# Swapping side chains on a nanobody against a TonB family protein

The starting design is a 124-residue nanobody (VHH) modeled against a TonB family protein from Hyphomicrobiales. All structures and binding outcomes here are computed, not measured.

Target sequence: MSGPASSAAIKFQQSLLRHVSRYQRYPNAARAMHLEGTVVTQFAMARDGTLLGVWVRTSSGQLLLDKAAIETVRRAQPLPPIPPELPDRLNIHLELEF

Starting design: QVQLVESGGGSVQAGGSLRLSCAASGSTSSIRTMAWFRQAPGKGREGVAVISLVIQYGDAVKGRFTISQDNAKNTLYLQMNSLKPEDTAMYYCAASPAFSLFGGRISARLMDYWGQGTQVTVSS

Predicted complex (target, then binder):
Amino acid sequence: MSGPASSAAIKFQQSLLRHVSRYQRYPNAARAMHLEGTVVTQFAMARDGTLLGVWVRTSSGQLLLDKAAIETVRRAQPLPPIPPELPDRLNIHLELEF
Amino acid sequence: QVQLVESGGGSVQAGGSLRLSCAASGSTSSIRTMAWFRQAPGKGREGVAVISLVIQYGDAVKGRFTISQDNAKNTLYLQMNSLKPEDTAMYYCAASPAFSLFGGRISARLMDYWGQGTQVTVSS
Repeated sequence: MSGPASSAAIKFQQSLLRHVSRYQRYPNAARAMHLEGTVVTQFAMARDGTLLGVWVRTSSGQLLLDKAAIETVRRAQPLPPIPPELPDRLNIHLELEF
Repeated sequence: QVQLVESGGGSVQAGGSLRLSCAASGSTSSIRTMAWFRQAPGKGREGVAVISLVIQYGDAVKGRFTISQDNAKNTLYLQMNSLKPEDTAMYYCAASPAFSLFGGRISARLMDYWGQGTQVTVSS
């Protein structure tokens, strides 16, 4: 009865990616200094869309970009609800490019 | 701590098939994402296939490769059909304790554990 990838899981992943990306902002100070980099964030969320925590898993090497990545996820609250086919809580890695 | 050991690599003529296996050991109950990457000489590491919230494939292998897993055996598989010389590479198993969100490409930066690799060579 269990399938590895359901329509609900696919839609949830697409929705979550699209939702969080809407809150990404390249900081004015980083733009002025021409800073670029990739931050890997890790965040935990509950079924109702509550953000349980967020942190930098892999730094870009630039504190301004690392902070911007954390604030992106925080501003994206509330997150899209987790569908019933998936676990009640998710721990997620997300790569954000600046 | 998770250890990953690949097997099943070898030499095959174009058009042939191979099945790779990756045995996981250690804290395997914490694993949420498993993936296959490959690296040809002089090139970067390329995402081949991943099982996370969903299954995704790299464009070069869609329709030819199938990723699967047997959770009871803590083993990840890659069934490779219709092999081409361009598939020649060292193939790596990778894993992460978190679900990884991939927008368009399968990123190596999201993986925490890596195997040592198994060589696949496809001759024309």

Numbering runs sequentially along each chain, without an antibody scheme. The binder's CDR3 lies along a target strand, its Phe99 and Leu101 making backbone hydrogen bonds with the target's Asn91 and His93. Further along, binder Arg109 and Asp112 form salt bridges with target Glu95 and Arg57, respectively. In CDR2, binder Leu53 and Val54 rest against the target helix carrying Ala9, Ile10 and Phe12. Each step modifies the running best, initially this design.

## p.Ser96Ala + p.Phe99Tyr

Binder Ser96 hydrogen-bonds to target His93, while Phe99 lies against target Leu90. The modeled complex suggests that these swaps tighten binding. Ala96 only grazes His93, and Tyr99 keeps the packing and backbone bonds. The serine's hydrogen bond seems dispensable, but the contacts do not explain the gain. The pair becomes the running best.

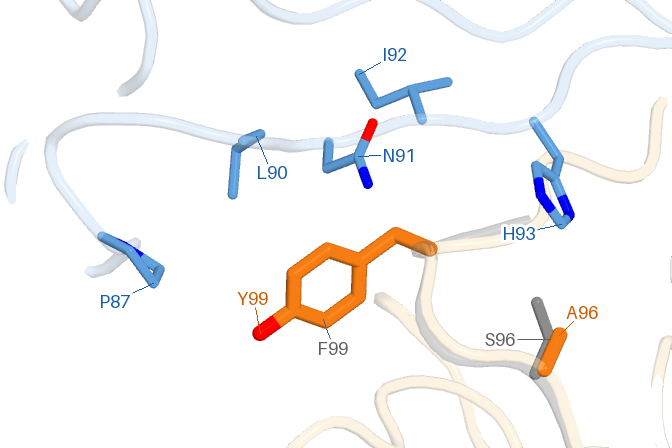
The p.Ser96Ala + p.Phe99Tyr swaps near target Leu90, Asn91 and His93, with old side chains gray, new ones orange and target residues blue. Here and below, any dashes link polar atoms that lie close in one sampled model; the text follows the consensus of the predictions, so the two can differ.

## p.Phe102Tyr

Binder Phe102 makes a backbone hydrogen bond with target Gln13. Adding a hydroxyl to its ring appears, in the model, to impair binding. The bond persists and binder Leu101 even reaches target Leu94, so the contacts leave the loss unexplained. Phenylalanine stays.

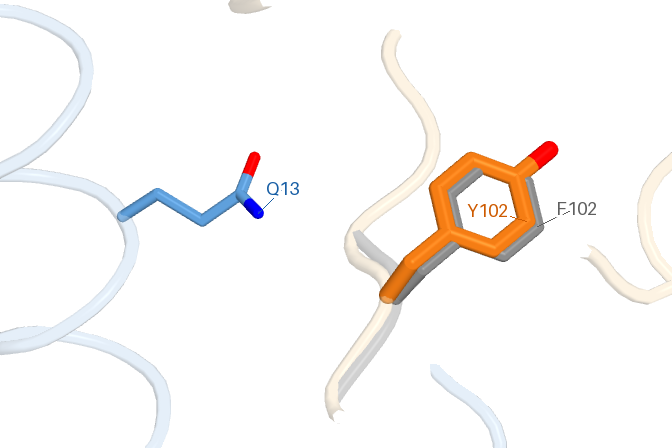
The p.Phe102Tyr swap beside target Gln13.

## p.Arg109Ile

Binder Arg109 rests on target Thr38 and Glu95, pairing with the latter's charge. The variant's predicted grip is looser than before. Ile109 packs against target Val40, Thr58 and Glu95 and makes a backbone bond with Arg57, but these apparently cannot replace the salt bridge. Arginine stays.

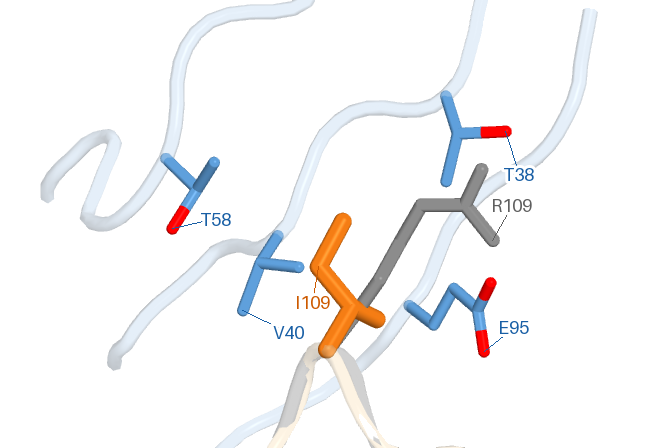
The p.Arg109Ile swap among target Thr38, Val40, Thr58 and Glu95.

## p.Gly104Asn + p.Ala108Ser

Neither binder residue has a lasting contact with the target. These swaps leave the nanobody a roughly equal binder by prediction. The new polar side chains find no steady partner either, which probably explains the indifference. The running best is unchanged.

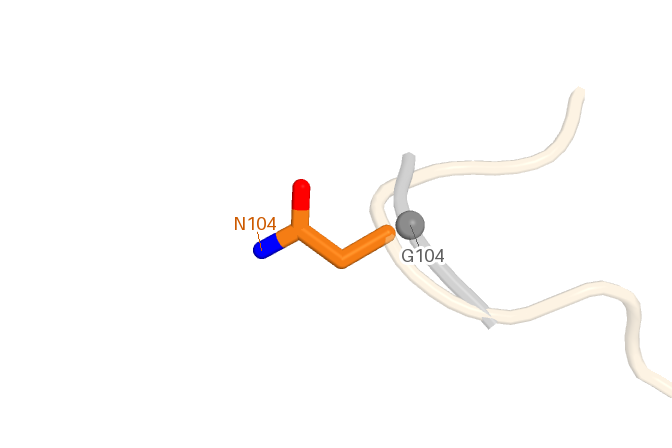
The p.Gly104Asn swap, with no target residue near enough to draw.

## p.Leu101Tyr + p.Leu110Tyr

Binder Leu101 nestles among target Gln13, Leu16, Leu17 and Ile92, while Leu110 contacts target Val40 and Glu95. Both make backbone bonds with target His93. The computed verdict is strongly affinity-reducing. No reliable pose emerges. Bulky, polar-tipped rings may not fit where leucines sit, though either swap could be responsible. Both are dropped.

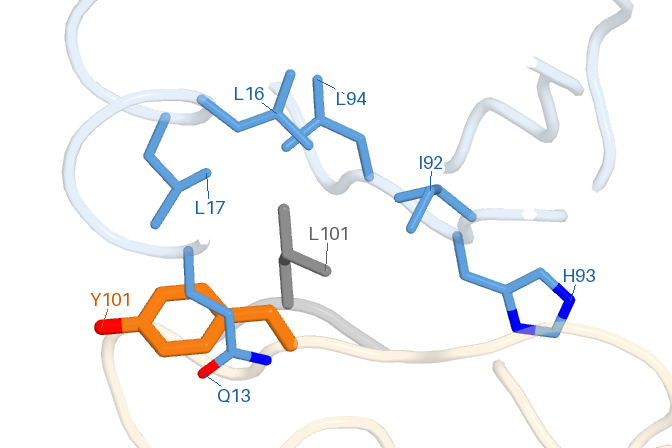
The p.Leu101Tyr swap by target Leu16, Leu17 and Ile92.

## p.Ser107Phe

Binder Ser107 hydrogen-bonds to target Glu95. The variant's predicted interaction loses much of its strength against the running best. Phe107 merely leans on Glu95, and binder Leu53 loses target Leu86. Replacing a carboxylate's hydrogen-bond donor with a nonpolar ring is probably costly. Serine stays.

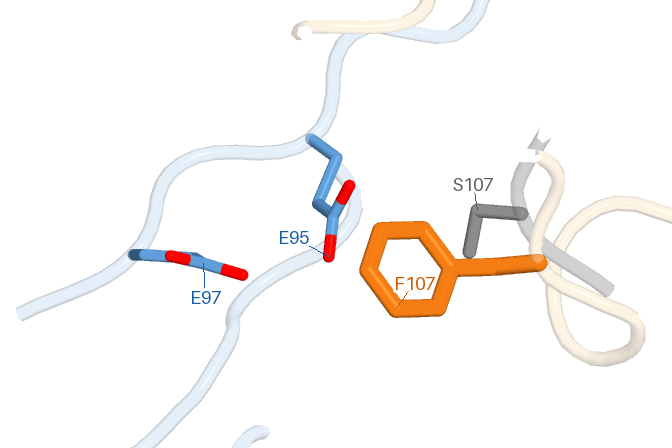
The p.Ser107Phe swap near target Glu95 and Glu97.

## p.Arg109Lys + p.Leu110Ile

Binder Arg109 holds the salt bridge to target Glu95, and Leu110 lies against target Val40 and Glu95. The modeled complex suggests that these conservative swaps loosen binding. Lys109 only brushes the target, Ile110 moves its backbone bond from target His93 to Arg57, and binder Leu53 loses target Phe12 and Leu86. Preserving charge and hydrophobicity seems insufficient when shape changes. Neither swap is kept.

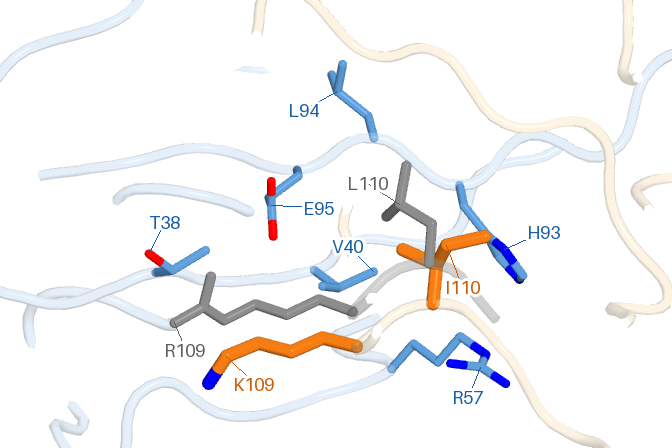
The p.Arg109Lys + p.Leu110Ile swaps near target Val40, Arg57, His93 and Glu95.

## p.Ala98Arg + p.Leu110Phe

Binder Ala98 sits against target Asn91, Ile92 and His93, with Leu110 on target Val40 and Glu95. Modeled together, the swaps appear to impair binding severely. The complex has no trustworthy arrangement. Crowding along the strand is plausible, but cannot be pinned on either enlarged residue. Both are discarded.

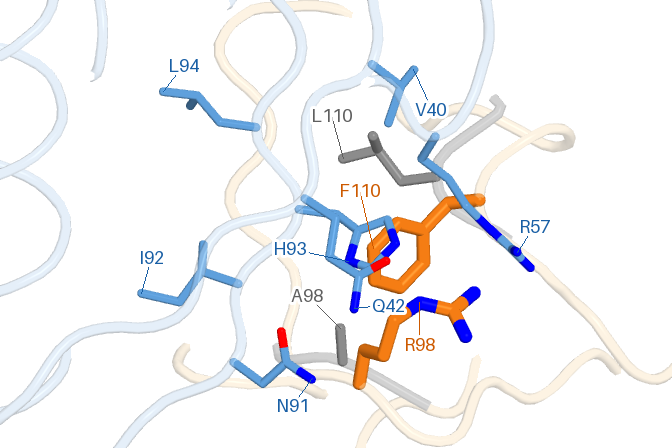
The p.Ala98Arg + p.Leu110Phe swaps by target Val40, Asn91, Ile92 and His93.

## p.Tyr99Ser + p.Arg109Tyr

Binder Tyr99 covers target Leu90, and Arg109 pairs with target Glu95. This variant's computed grip is looser than before. The pose shifts: Ser99 retains only the backbone bond to target Asn91, while Tyr109 packs against and hydrogen-bonds to target Arg57. Losing the ring's packing and the salt bridge could both contribute. The running best stands.

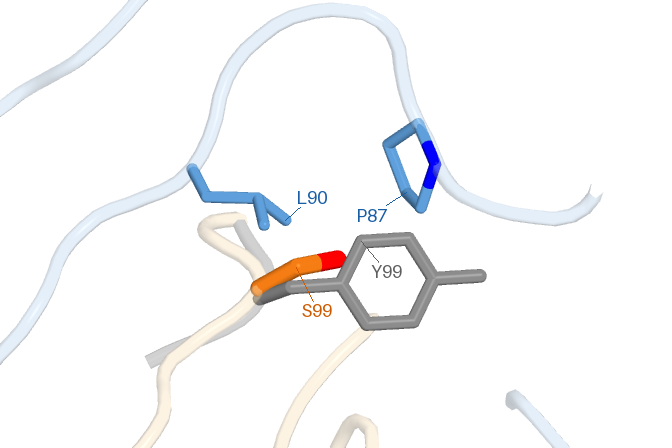
The p.Tyr99Ser swap near target Pro87 and Leu90, with the old binder laid onto the new pose.

## p.Tyr99Leu

Binder Tyr99 combines packing on target Leu90 with backbone bonds to Asn91 and His93. Leucine leaves the nanobody a much weaker predicted binder. No dependable pose is found. Hydrophobicity alone seems inadequate here; a flat ring may help seat the loop on the strand. Tyrosine stays.

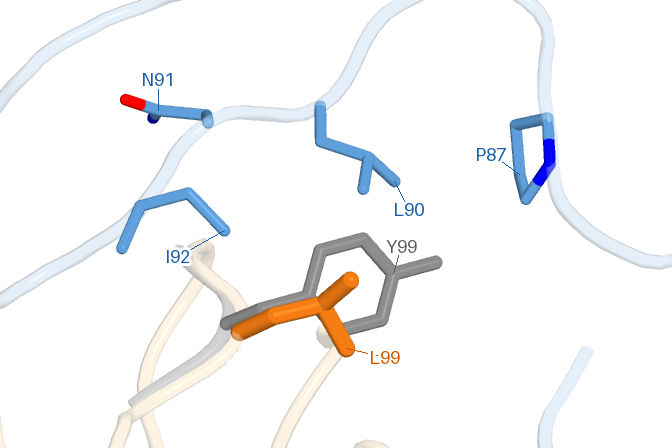
The p.Tyr99Leu swap beside target Pro87, Leu90, Asn91 and Ile92.

## p.Leu53Phe + p.Ser100Phe

Binder Leu53 packs against target Phe12 and Leu86, whereas Ser100 just skims target Gln13 and His93. The prediction marks the pair as strongly affinity-reducing. Phe53 adds contact with Gln13 and Phe100 hardly reaches His93, while binder Gln56 loses its hydrogen bond to Gln13. The extra bulk may disturb neighboring contacts, though the swaps' effects cannot be separated. Both are dropped.

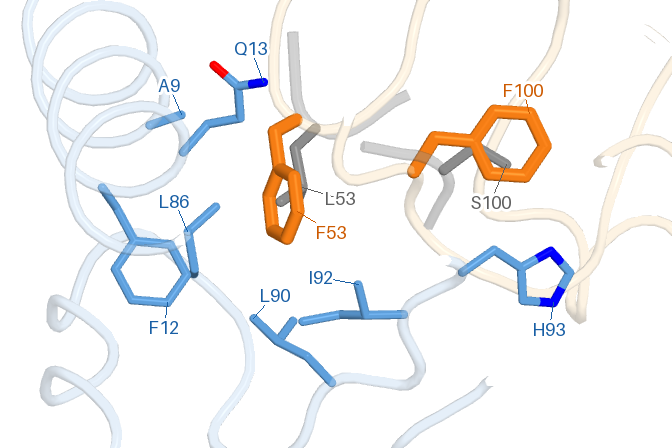
The p.Leu53Phe + p.Ser100Phe swaps near target Phe12, Gln13, Leu86 and His93.

## p.Val54Leu

Binder Val54 touches Ala9, Ile10 and Gln13 on the target helix. The modeled interaction loses a great deal of strength against the running best. Leu54 gives up Ala9, and binder Leu110 loses target Glu95. The helix surface probably suits the shorter, beta-branched valine, which is retained.

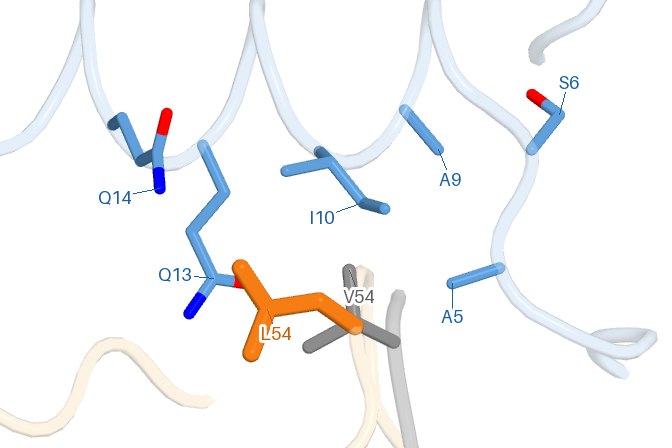
The p.Val54Leu swap against target Ala9, Ile10 and Gln13.

## p.Arg109Ser

This swap shortens the binder side chain that reaches target Thr38 and Glu95. The modeled complex suggests that it loosens binding. Ser109 hydrogen-bonds to Glu95 but supplies neither the packing nor the salt bridge. As with isoleucine, arginine's combination of reach and charge seems to be missed, and it stays.

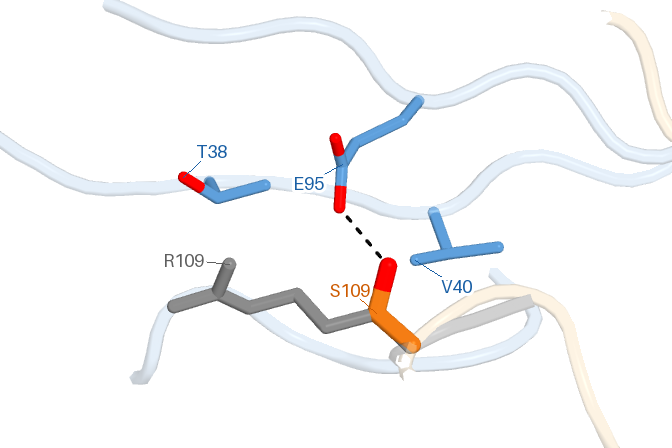
The p.Arg109Ser swap near target Thr38, Val40 and Glu95.

## p.Asp112Tyr

Binder Asp112 forms a salt bridge with target Arg57. In the model, tyrosine appears to enhance binding. Tyr112 packs against target Arg57 and His93 and hydrogen-bonds to Gln42 and Arg57. Binder Ser100 also gains a hydrogen bond to His93, and Leu110 reaches target Leu94. A broad ring probably gains more from this surface than the charge pair did. This becomes the running best.

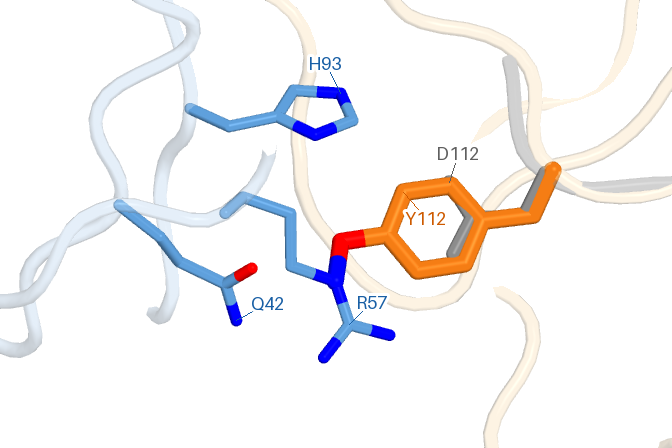
The p.Asp112Tyr swap among target Gln42, Arg57 and His93.

## p.Tyr99Asn + p.Tyr112Gln

Binder Tyr99 rests on target Leu90, and Tyr112 on target Arg57 and His93. The variant's predicted grip is far looser than before. Its placement on the target is uncertain. Amides can hydrogen-bond but presumably cannot reproduce the rings' packing, although each swap's share is unknown. Both tyrosines stay.

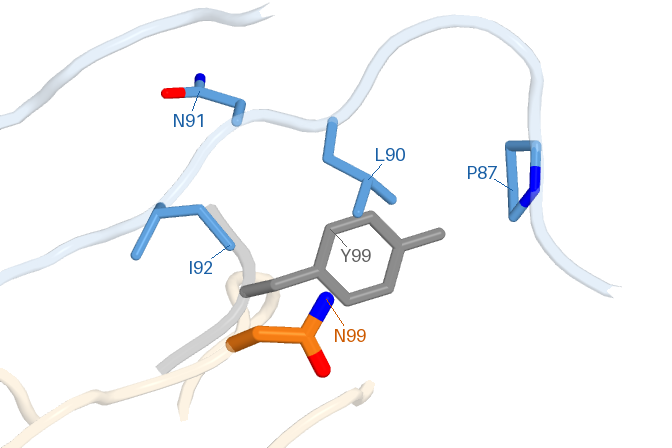
The p.Tyr99Asn swap near target Pro87, Leu90, Asn91 and Ile92.

## p.Ala98Tyr + p.Gly103Phe

Binder Ala98 fits against target Asn91, Ile92 and His93, while Gly103 scarcely meets target Leu17. The swaps leave the nanobody a weaker binder in the computation. Yet Tyr98 adds a hydrogen bond to target Gln42, and Phe103 packs against target Leu17 and Leu96. The contacts do not account for the loss; loop strain is one possibility. Neither swap is kept.

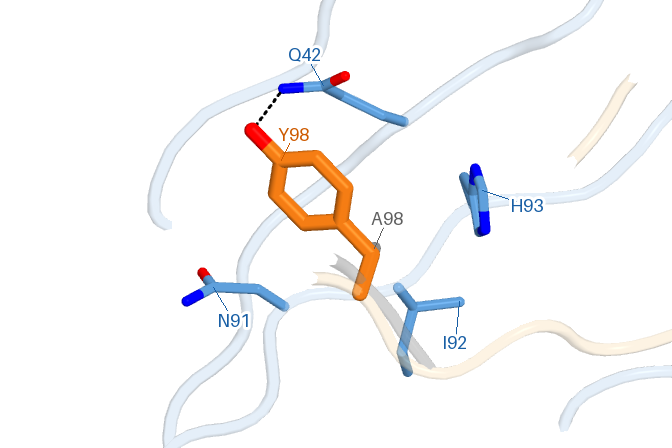
The p.Ala98Tyr swap by target Gln42, Asn91, Ile92 and His93.

## p.Pro97Leu + p.Phe102Ile

In the running best, binder Pro97 only grazes target Arg57 and Asn91, and Phe102 only grazes target Gln13 and Leu17. The computed verdict is affinity-enhancing. Both replacements remain peripheral. Binder Arg109 gains a hydrogen bond to the backbone of target Thr38, while Leu110 loses its backbone bond with target His93. The loop may settle differently, but neither swap can be credited alone. The pair becomes the running best.

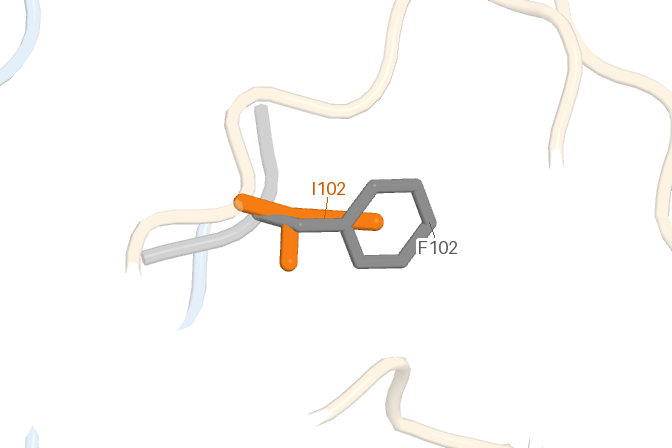
The p.Phe102Ile swap, with no target residue close enough to show.

## p.Tyr112Phe

Binder Tyr112 now hydrogen-bonds to target Gln42 and His93 and packs against Arg57 and His93. The variant's predicted interaction keeps about the strength of the running best. Phe112 retains the packing without the hydrogen bonds, suggesting that the ring matters more than the hydroxyl. Tyrosine is retained.

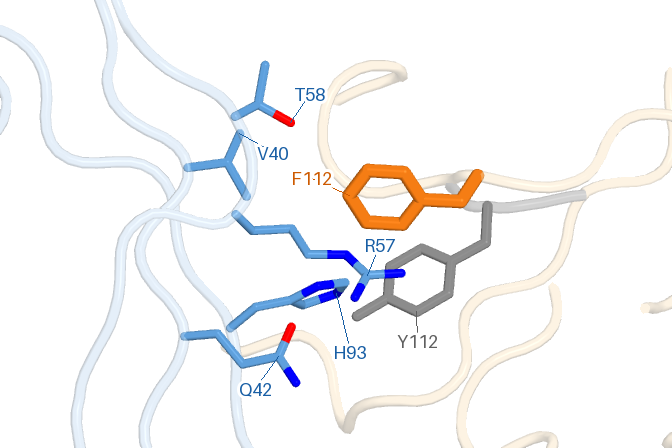
The p.Tyr112Phe swap near target Gln42, Arg57 and His93.

## What this target wants from a binder

The best design carries p.Ser96Ala + p.Pro97Leu + p.Phe99Tyr + p.Phe102Ile + p.Asp112Tyr. It is predicted to bind far better than the start, with a confidently modeled interface.

Final design: QVQLVESGGGSVQAGGSLRLSCAASGSTSSIRTMAWFRQAPGKGREGVAVISLVIQYGDAVKGRFTISQDNAKNTLYLQMNSLKPEDTAMYYCAAALAYSLIGGRISARLMYYWGQGTQVTVSS

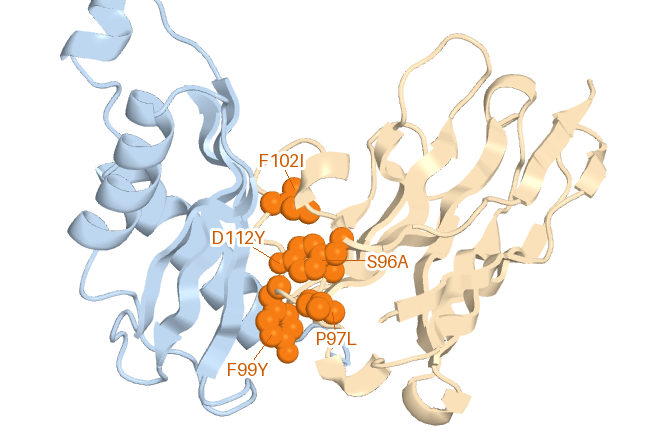
The final complex, with the target pale blue, the binder pale orange and side chains that differ from the start as orange spheres.

The predictions favor a CDR3 whose backbone pairs with target Asn91 and His93, supported by aromatic rings at binder position 99, over target Leu90, and position 112, over target Arg57 and His93. Around target Glu95, they favor a small hydrogen-bond donor at binder position 107 and arginine at 109. Against the target helix, they favor compact valine at binder position 54.

Binder Leu53, Ala98, Leu101 and Leu110 supply further close packing and seem best preserved, although they were changed only in pairs. Binder positions 104 and 108 appear to tolerate small polar residues. The predictions argue against enlarging snugly packed side chains, removing the ring at 99, placing tyrosine at 102, or sacrificing the polar partners of target Glu95 for extra packing.